Mutating a minibinder against a Nitrospira TonB C-terminal domain-containing protein

Target sequence: MGRWITDLEKHYPATLRLEGVQGKVVLVAMLHENGTLTDVKIAKSSGNTVLDQAAIADVEQGPPIKLSRPLGRPQRPIKFSISYDLKTAR

Starting binder: GPPRYVLDRVRSADVSLRIVVEQLGRGVYRVGPHLILKTARGRRLYRRIFRRFLQLSFEFIAAHPDADVEIDIDPTFVLPPDQQ

This is the structural model for those sequences.
């Protein structure tokens, strides 16, 4: 088991697990040629601070991403929409 | 509906994942996973799955330098019955 399993548990604390929590967060960021993201910003909040912070953490924990081909420019704006849905099993 | 292409698919007791590219118009695409994390083991894989999805999405973006690409992520977390 790697460190990434422990990090997953940190991203989804018990407060996100309480009941059917739902929400959509829209983020914007700048993708660079070296596969990093900068200027990660919430463009549209879910109305839930915990989900908004989870969205930023999810996006920021992935890079750097090694690209197999050039972007064709130094940087490129990216829009992310993350729709969380936490359901209780039956 | 819009044309779509399946880039990756996984189905197991722990995870249901489908990564799809939809063409919304000329030069306009949406890339997104349909992701269900069914068990504690599946939820432990979320960060790796998310990183894999970002890799596929950024590779698609790099391959289409003139396209407008939206990245949509719809994670569903199936939690055990409430014991809290």
């Amino acid at each position: 088991m790697g460190r990434w399993i422990t990090d997953l548990e940190k991203h989804y604390p018990a407060t996100l697990r309480l009941e059917g929590v739902q929400g959509k967060v829209v983020l914007v960021a700048m993708l660079h040629e070296n596969g990093t993201l900068t200027d990660v910003k919430i463009a549209k909040s879910s109305g839930n601070t915990v989900l908004d912070q989870a969205a930023i953490a999810d996006v920021e924990q992935g890079p750097p991403i090694k690209l197999s081909r050039p972007l064709g420019r130094p940087q490129r704006p990216i829009k992310f929409s993350i729709s969380y849905d936490l359901k209780t099993a039956r | 509906g819009p044309p779509r292409y399946v880039l990756d698919r996984v189905r197991s007791a722990d995870v249901s994942l489908r990564i799809v590219v939809e063409q919304l118009g000329r030069g306009v695409y949406r890339v997104g996973p349909h992701l269900i994390l069914k068990t504690a083991r599946g939820r432990r894989l979320y960060r790796r799955i998310f990183r894999r999805f970002l890799q596929l999405s950024f590779e698609f973006i790099a391959a289409h330098p003139d396209a407008d690409v939206e990245i949509d992520i719809d994670p569903t977390f199936v939690l055990p019955p409430d014991q809290q």

All structures and binding changes described here came from computer prediction, not from the lab.

1. Putting R47P+F58Y into the binder left predicted affinity level with the parent, the best design so far, which here was the starting binder. Proline in the helix gave up R47's salt bridge with target D7 and its packing on target W4. Y58 stayed against the target's hydrophobic L31, I65 and F80 but left L37. The mutations were not kept.

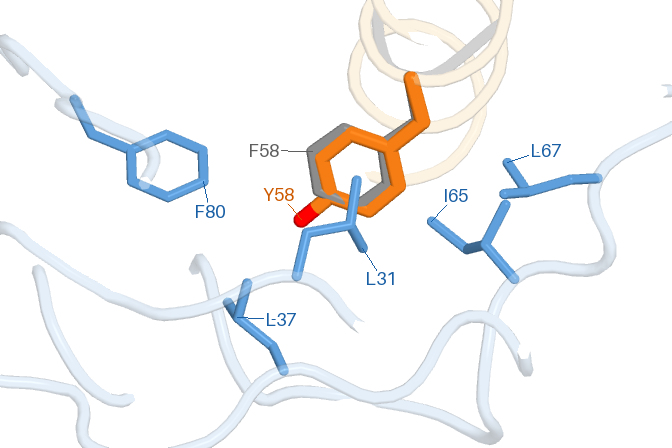
F58Y beside target L31, I65 and F80, with the old side chain gray, the new one orange and target residues blue. Only one of the repeated predictions is pictured each time, with dashes for its possible hydrogen bonds; some don't hold up in repeat predictions, and the text doesn't count them.

2. I36T+I73S+D82N likely made a far poorer binder than the parent. Binder positions 36 and 82 had little or no target contact, but I73 lay in the strand that paired with the target's own. Small, polar serine lost the packing on target I82 and the backbone hydrogen bond with target S83, plausibly weakening that pairing.

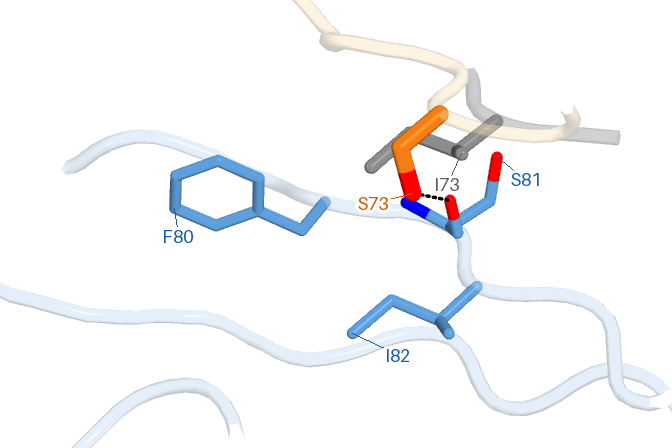
I73S near target F80, S81 and I82.

3. R47P+D74E was a neutral change for predicted binding and was not kept. The longer E74 rested against target S83, while P47 made a backbone hydrogen bond to target Q61. The salt bridge with target D7 again vanished at no net cost, suggesting it was dispensable.

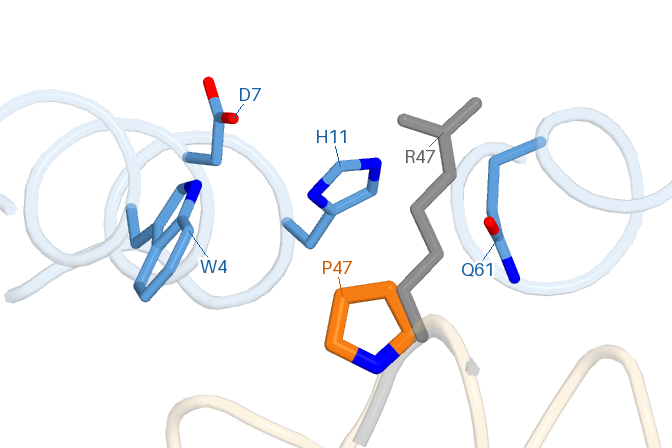
R47P near target W4, D7 and Q61.

4. With R44Q+F77Y+P81L, predicted affinity fell sharply. Q44 lost arginine's contact with target I5, and L81 made no lasting contact at the tail. In the binder strand, Y77 still touched target L86 but lost the backbone hydrogen bonds with target D85 and K87. The added hydroxyl may have suited this site poorly, though it was not tested alone.

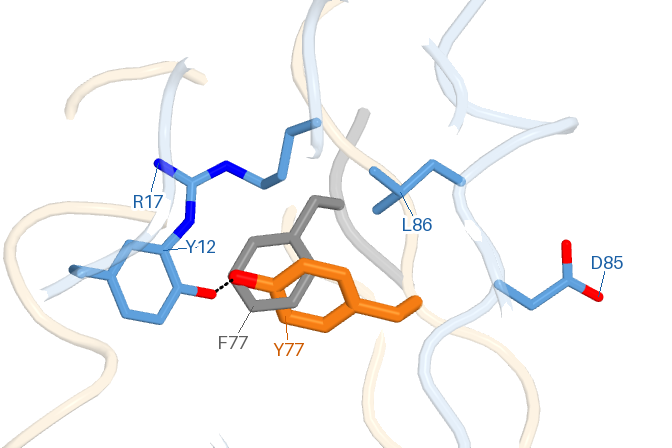
F77Y near target D85 and L86, with the parent laid onto the mutant's pose.

5. Here L45G+I73W+T76H lowered predicted binding, and the pose shifted. L45 had only grazed target W4, though glycine tends to destabilize helices. Bulky W73 preserved isoleucine's backbone bonds and packing on target I82. H76, however, lost threonine's contacts with target D85 and K87, and neighboring F77 lost its bond to target D85, suggesting a loosened strand.

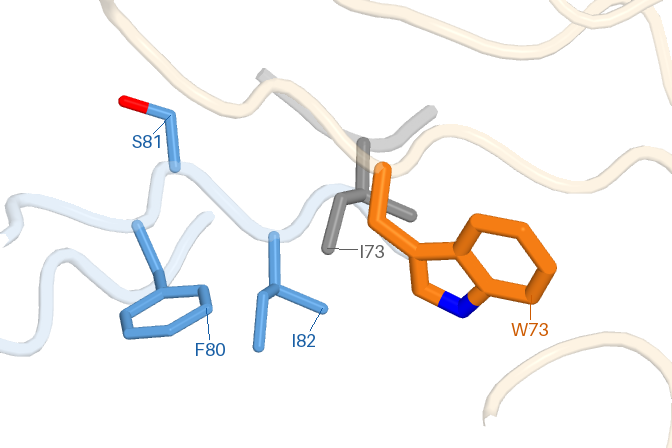
I73W near target F80, S81 and I82.

6. For this binder, R44L+R48V+V78W greatly hindered predicted binding. V48 kept the contact with target W4 and added L8, but L44 left target I5 and W78 lost valine's contact with target A89. The pose moved, and binder Y46 lost its hydrogen bond to target D58. More hydrophobic side chains had not produced a better modelled fit.

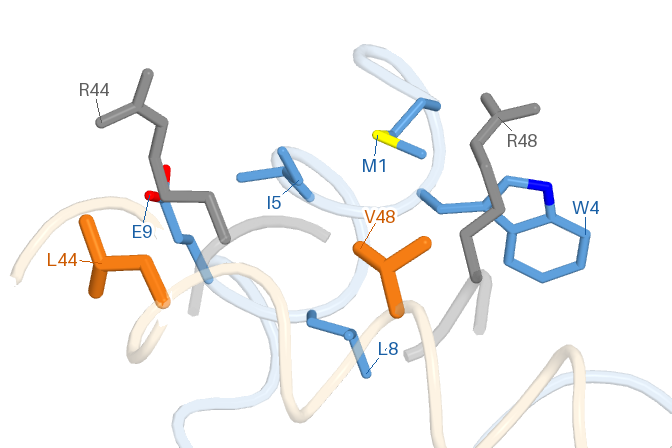
R44L+R48V near target W4, I5 and L8.

7. When A67E+F77Y+P80Y went into the binder, predicted affinity dropped steeply. E67 kept the loop's backbone bond to target R76, while Y80 lost proline's faint contact with target T88. Y77 again lacked the backbone bonds with target D85 and K87, strengthening the suspicion against tyrosine there. Binder L54 and F58 also came off target F80.

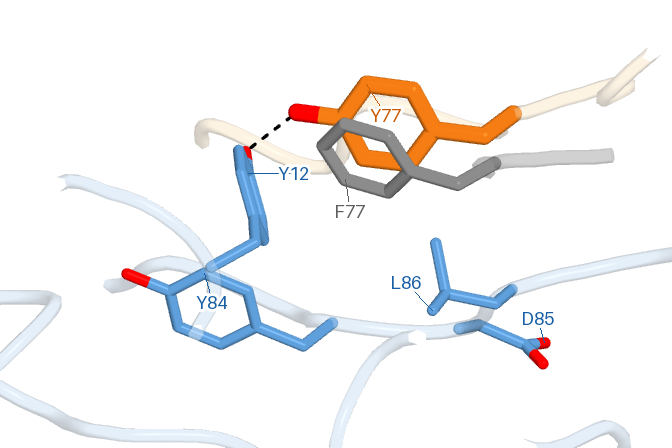
F77Y near target Y84, D85 and L86.

8. P65V+E70G gave what was likely a far weaker binder, with no reliably placed complex. In the parent, P65 had bonded to target R73 through its backbone, and E70 had only brushed target K79. Removing a rigid proline and adding a flexible glycine may have unsettled the link between helix and strand, but there were no dependable contacts to check.

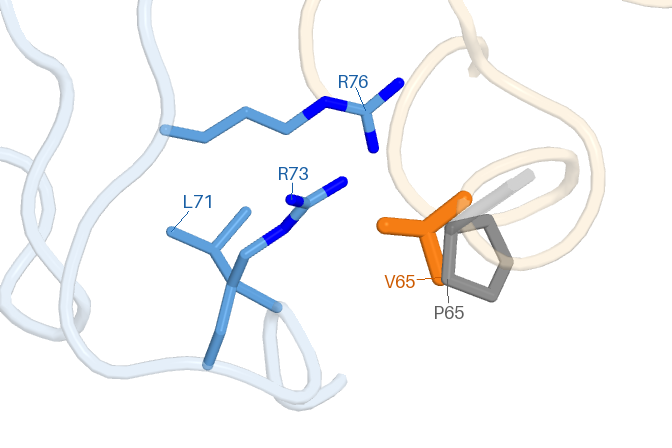
P65V near target L71, R73 and R76, with the mutant laid onto the parent's pose.

9. L45K+D72E was neutral in predicted binding, so the parent stayed. K45 gave up leucine's marginal contact with target W4, and E72 skimmed target S81 just as aspartate had. Both positions appeared peripheral enough to accept these charged side chains.

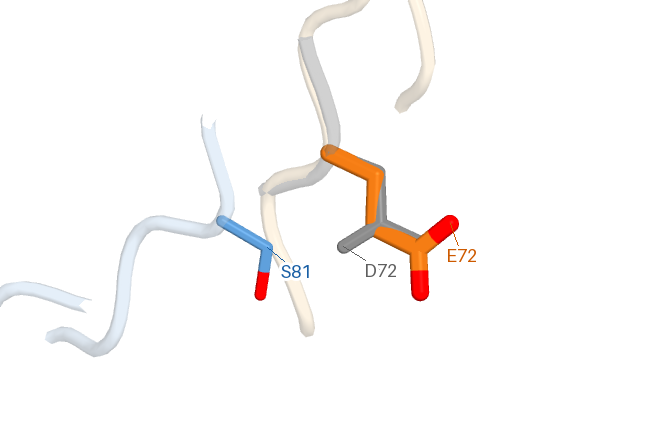
D72E beside target S81.

10. With Q55D+E59Y+A67E, predicted affinity fell heavily, and the complex could not be modelled with confidence. In the parent's helix, Q55 had lain against target I65, and E59 had hydrogen-bonded to the side chain and backbone of target S68. Aspartate would bring charge near a hydrophobic residue, and tyrosine would remove the carboxylate. Either might have mattered, as might the loop mutation shared with mutant 7.

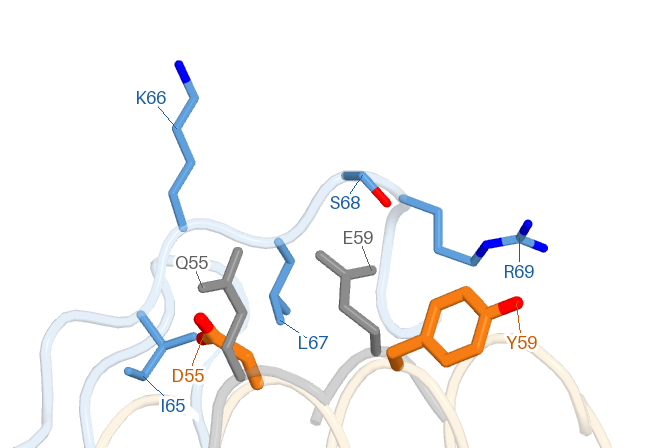
Q55D+E59Y near target I65, L67 and S68, with the mutant laid onto the parent's pose.

11. Here E59D+D74E+P75V raised predicted binding, and this mutant became the parent. The shorter D59 kept both hydrogen bonds to target S68, while E74 only grazed target S83. V75 gave up proline's packing on target I82 and Y84 but added a backbone bond with S83 to the one with D85. Valine has the backbone NH that proline lacks, so better strand pairing was a plausible, though not isolated, cause. Binder R51 also bonded to the backbone of target Q61 and P63.

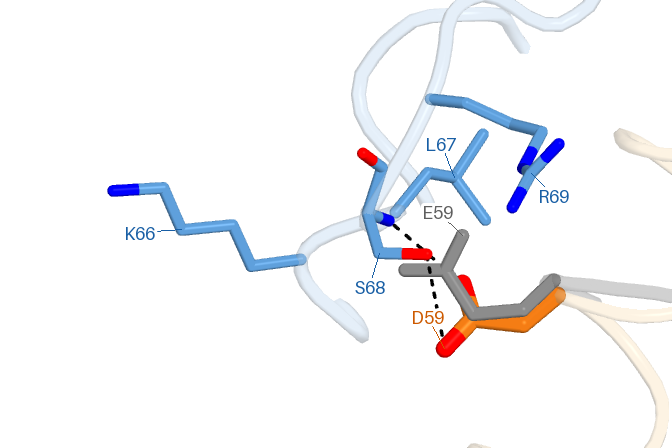
E59D near target L67, S68 and R69.

12. For the new parent, R51I+L79Q hindered predicted binding. Q79 retained the backbone bonds with target K87 and A89 and gained contact with L86, which binder F77 lost. I51 still touched target G62 and P63, but left I65 and could not replace arginine's hydrogen bonds to the Q61 and P63 backbone. That loss seemed the likelier cause.

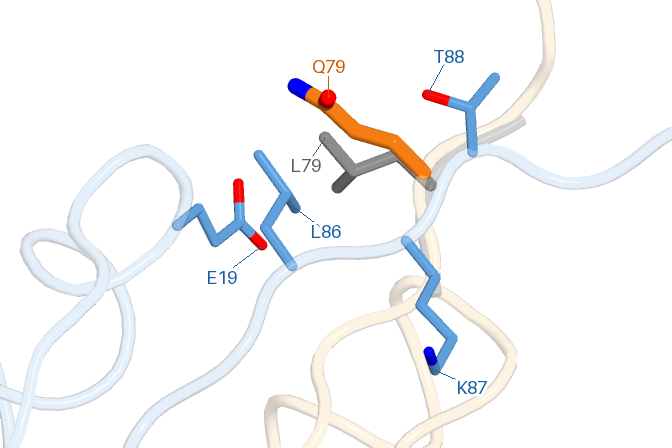
L79Q near target L86, K87 and T88.

13. Putting D72H+V78F into the binder lowered predicted affinity. Where aspartate had hardly reached target S81, H72 packed and hydrogen-bonded against it. F78 kept valine's contact with target A89 and added K87. Both strand positions gained contacts, so the contacts did not explain the decline.

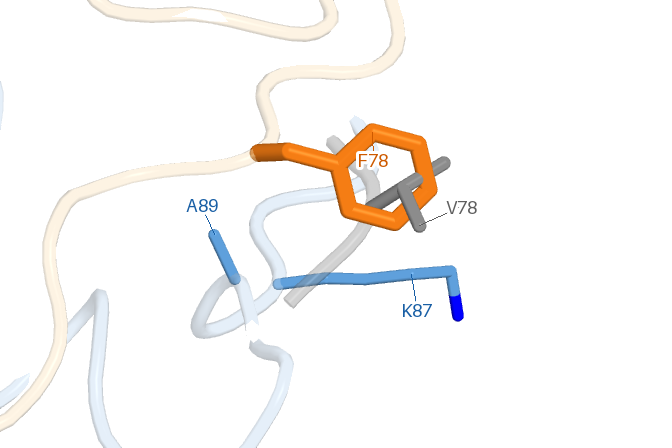
V78F beside target K87 and A89.

14. A62W+F77Q likely made a poorer binder than the parent. At the helix end, W62 left target R69 and spread over L31, H32, E33, L67 and L71. Q77 kept its backbone bonds and contact with target L86, but lost the ring's packing on target T15 and L18. Binder I71 also lost its backbone bond with target K79. Lost hydrophobic packing or crowding by tryptophan could each have contributed.

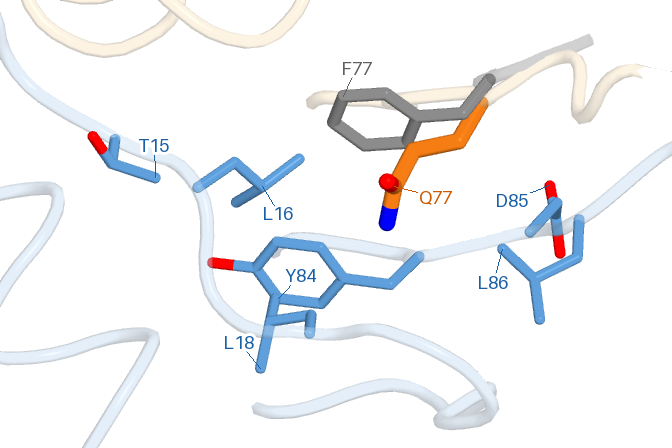
F77Q near target T15, L18 and L86.

15. R47P+E70D+Q83E was neutral for predicted binding and was set aside. In this parent, R47 had formed a salt bridge with target D58 and a hydrogen bond to target Q61, and proline lost both. D70 gained a salt bridge with target K79, perhaps compensating, while position 83 stayed clear of the target.

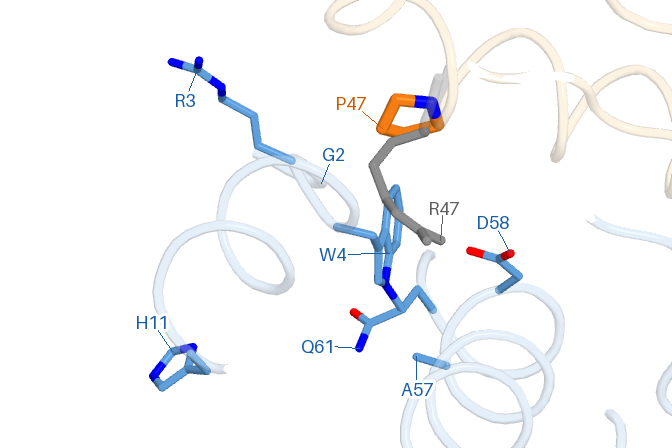
R47P near target W4, D58 and Q61.

16. With P33A+F58Y, predicted affinity rose, and both mutations were kept. Binder position 33, in another strand, had no lasting target contact before or after. Y58 stayed on target L31, I65 and F80, exchanging L37 and I78 for L67. F58Y had brought no net gain alongside R47P in mutant 1, so the benefit may have depended on the background or on A33 acting through the binder's fold.

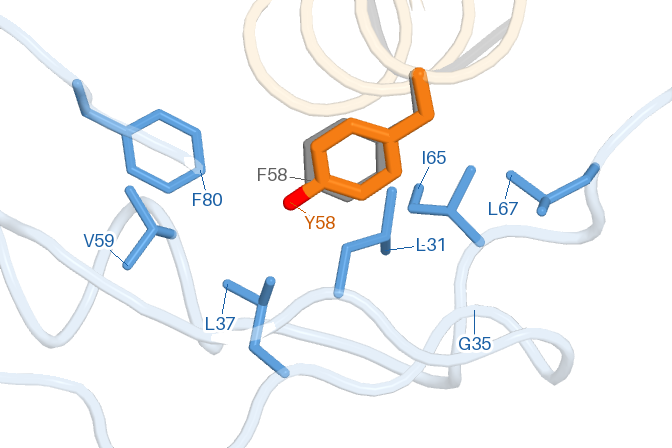
F58Y near target L31, I65, L67 and F80.

Mutant 16 was the best design overall, carrying P33A+F58Y+E59D+D74E+P75V. It was predicted to bind far better than the starting binder, with a confidently modelled interface.

Final binder: GPPRYVLDRVRSADVSLRIVVEQLGRGVYRVGAHLILKTARGRRLYRRIFRRFLQLSYDFIAAHPDADVEIDIEVTFVLPPDQQ

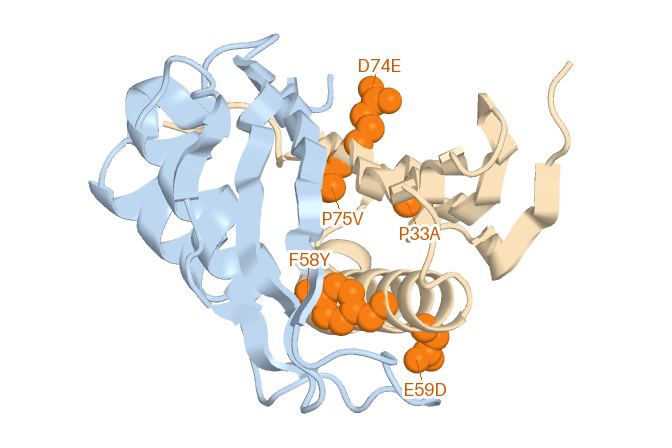
The final complex, with the target pale blue, the binder pale orange and side chains that differ from the start as orange spheres.

The predictions favored a binder that gripped this target with both a strand and a helix. In the strand, binder positions 71, 73, 75, 77 and 79 paired their backbone with target K79 through A89. The best design had hydrophobic residues at all five, including isoleucine at 73 against target I82, valine with its free NH at 75, and phenylalanine at 77 against target L86.

In the helix, the favored arrangement placed hydrophobic F50 and L54 and an aromatic ring at 58 over the target's V59, I65, F80 and L31. Polar groups surrounded them: binder Y46 bonded to target D58, binder R51 to the backbone of target Q61 and P63, and a carboxylate at binder 59 to target S68. The following binder loop held target R73 and R76 through its backbone. Binder positions 45, 47 and 74 appeared more forgiving.

Because the mutations came in groups, the cautions are inferences. The predictions disfavored mutants with tyrosine or glutamine at binder 77, serine at 73, isoleucine at 51, aromatic bulk at 78, or valine at 65 combined with glycine at 70. Extra contacts alone did not ensure better predicted binding.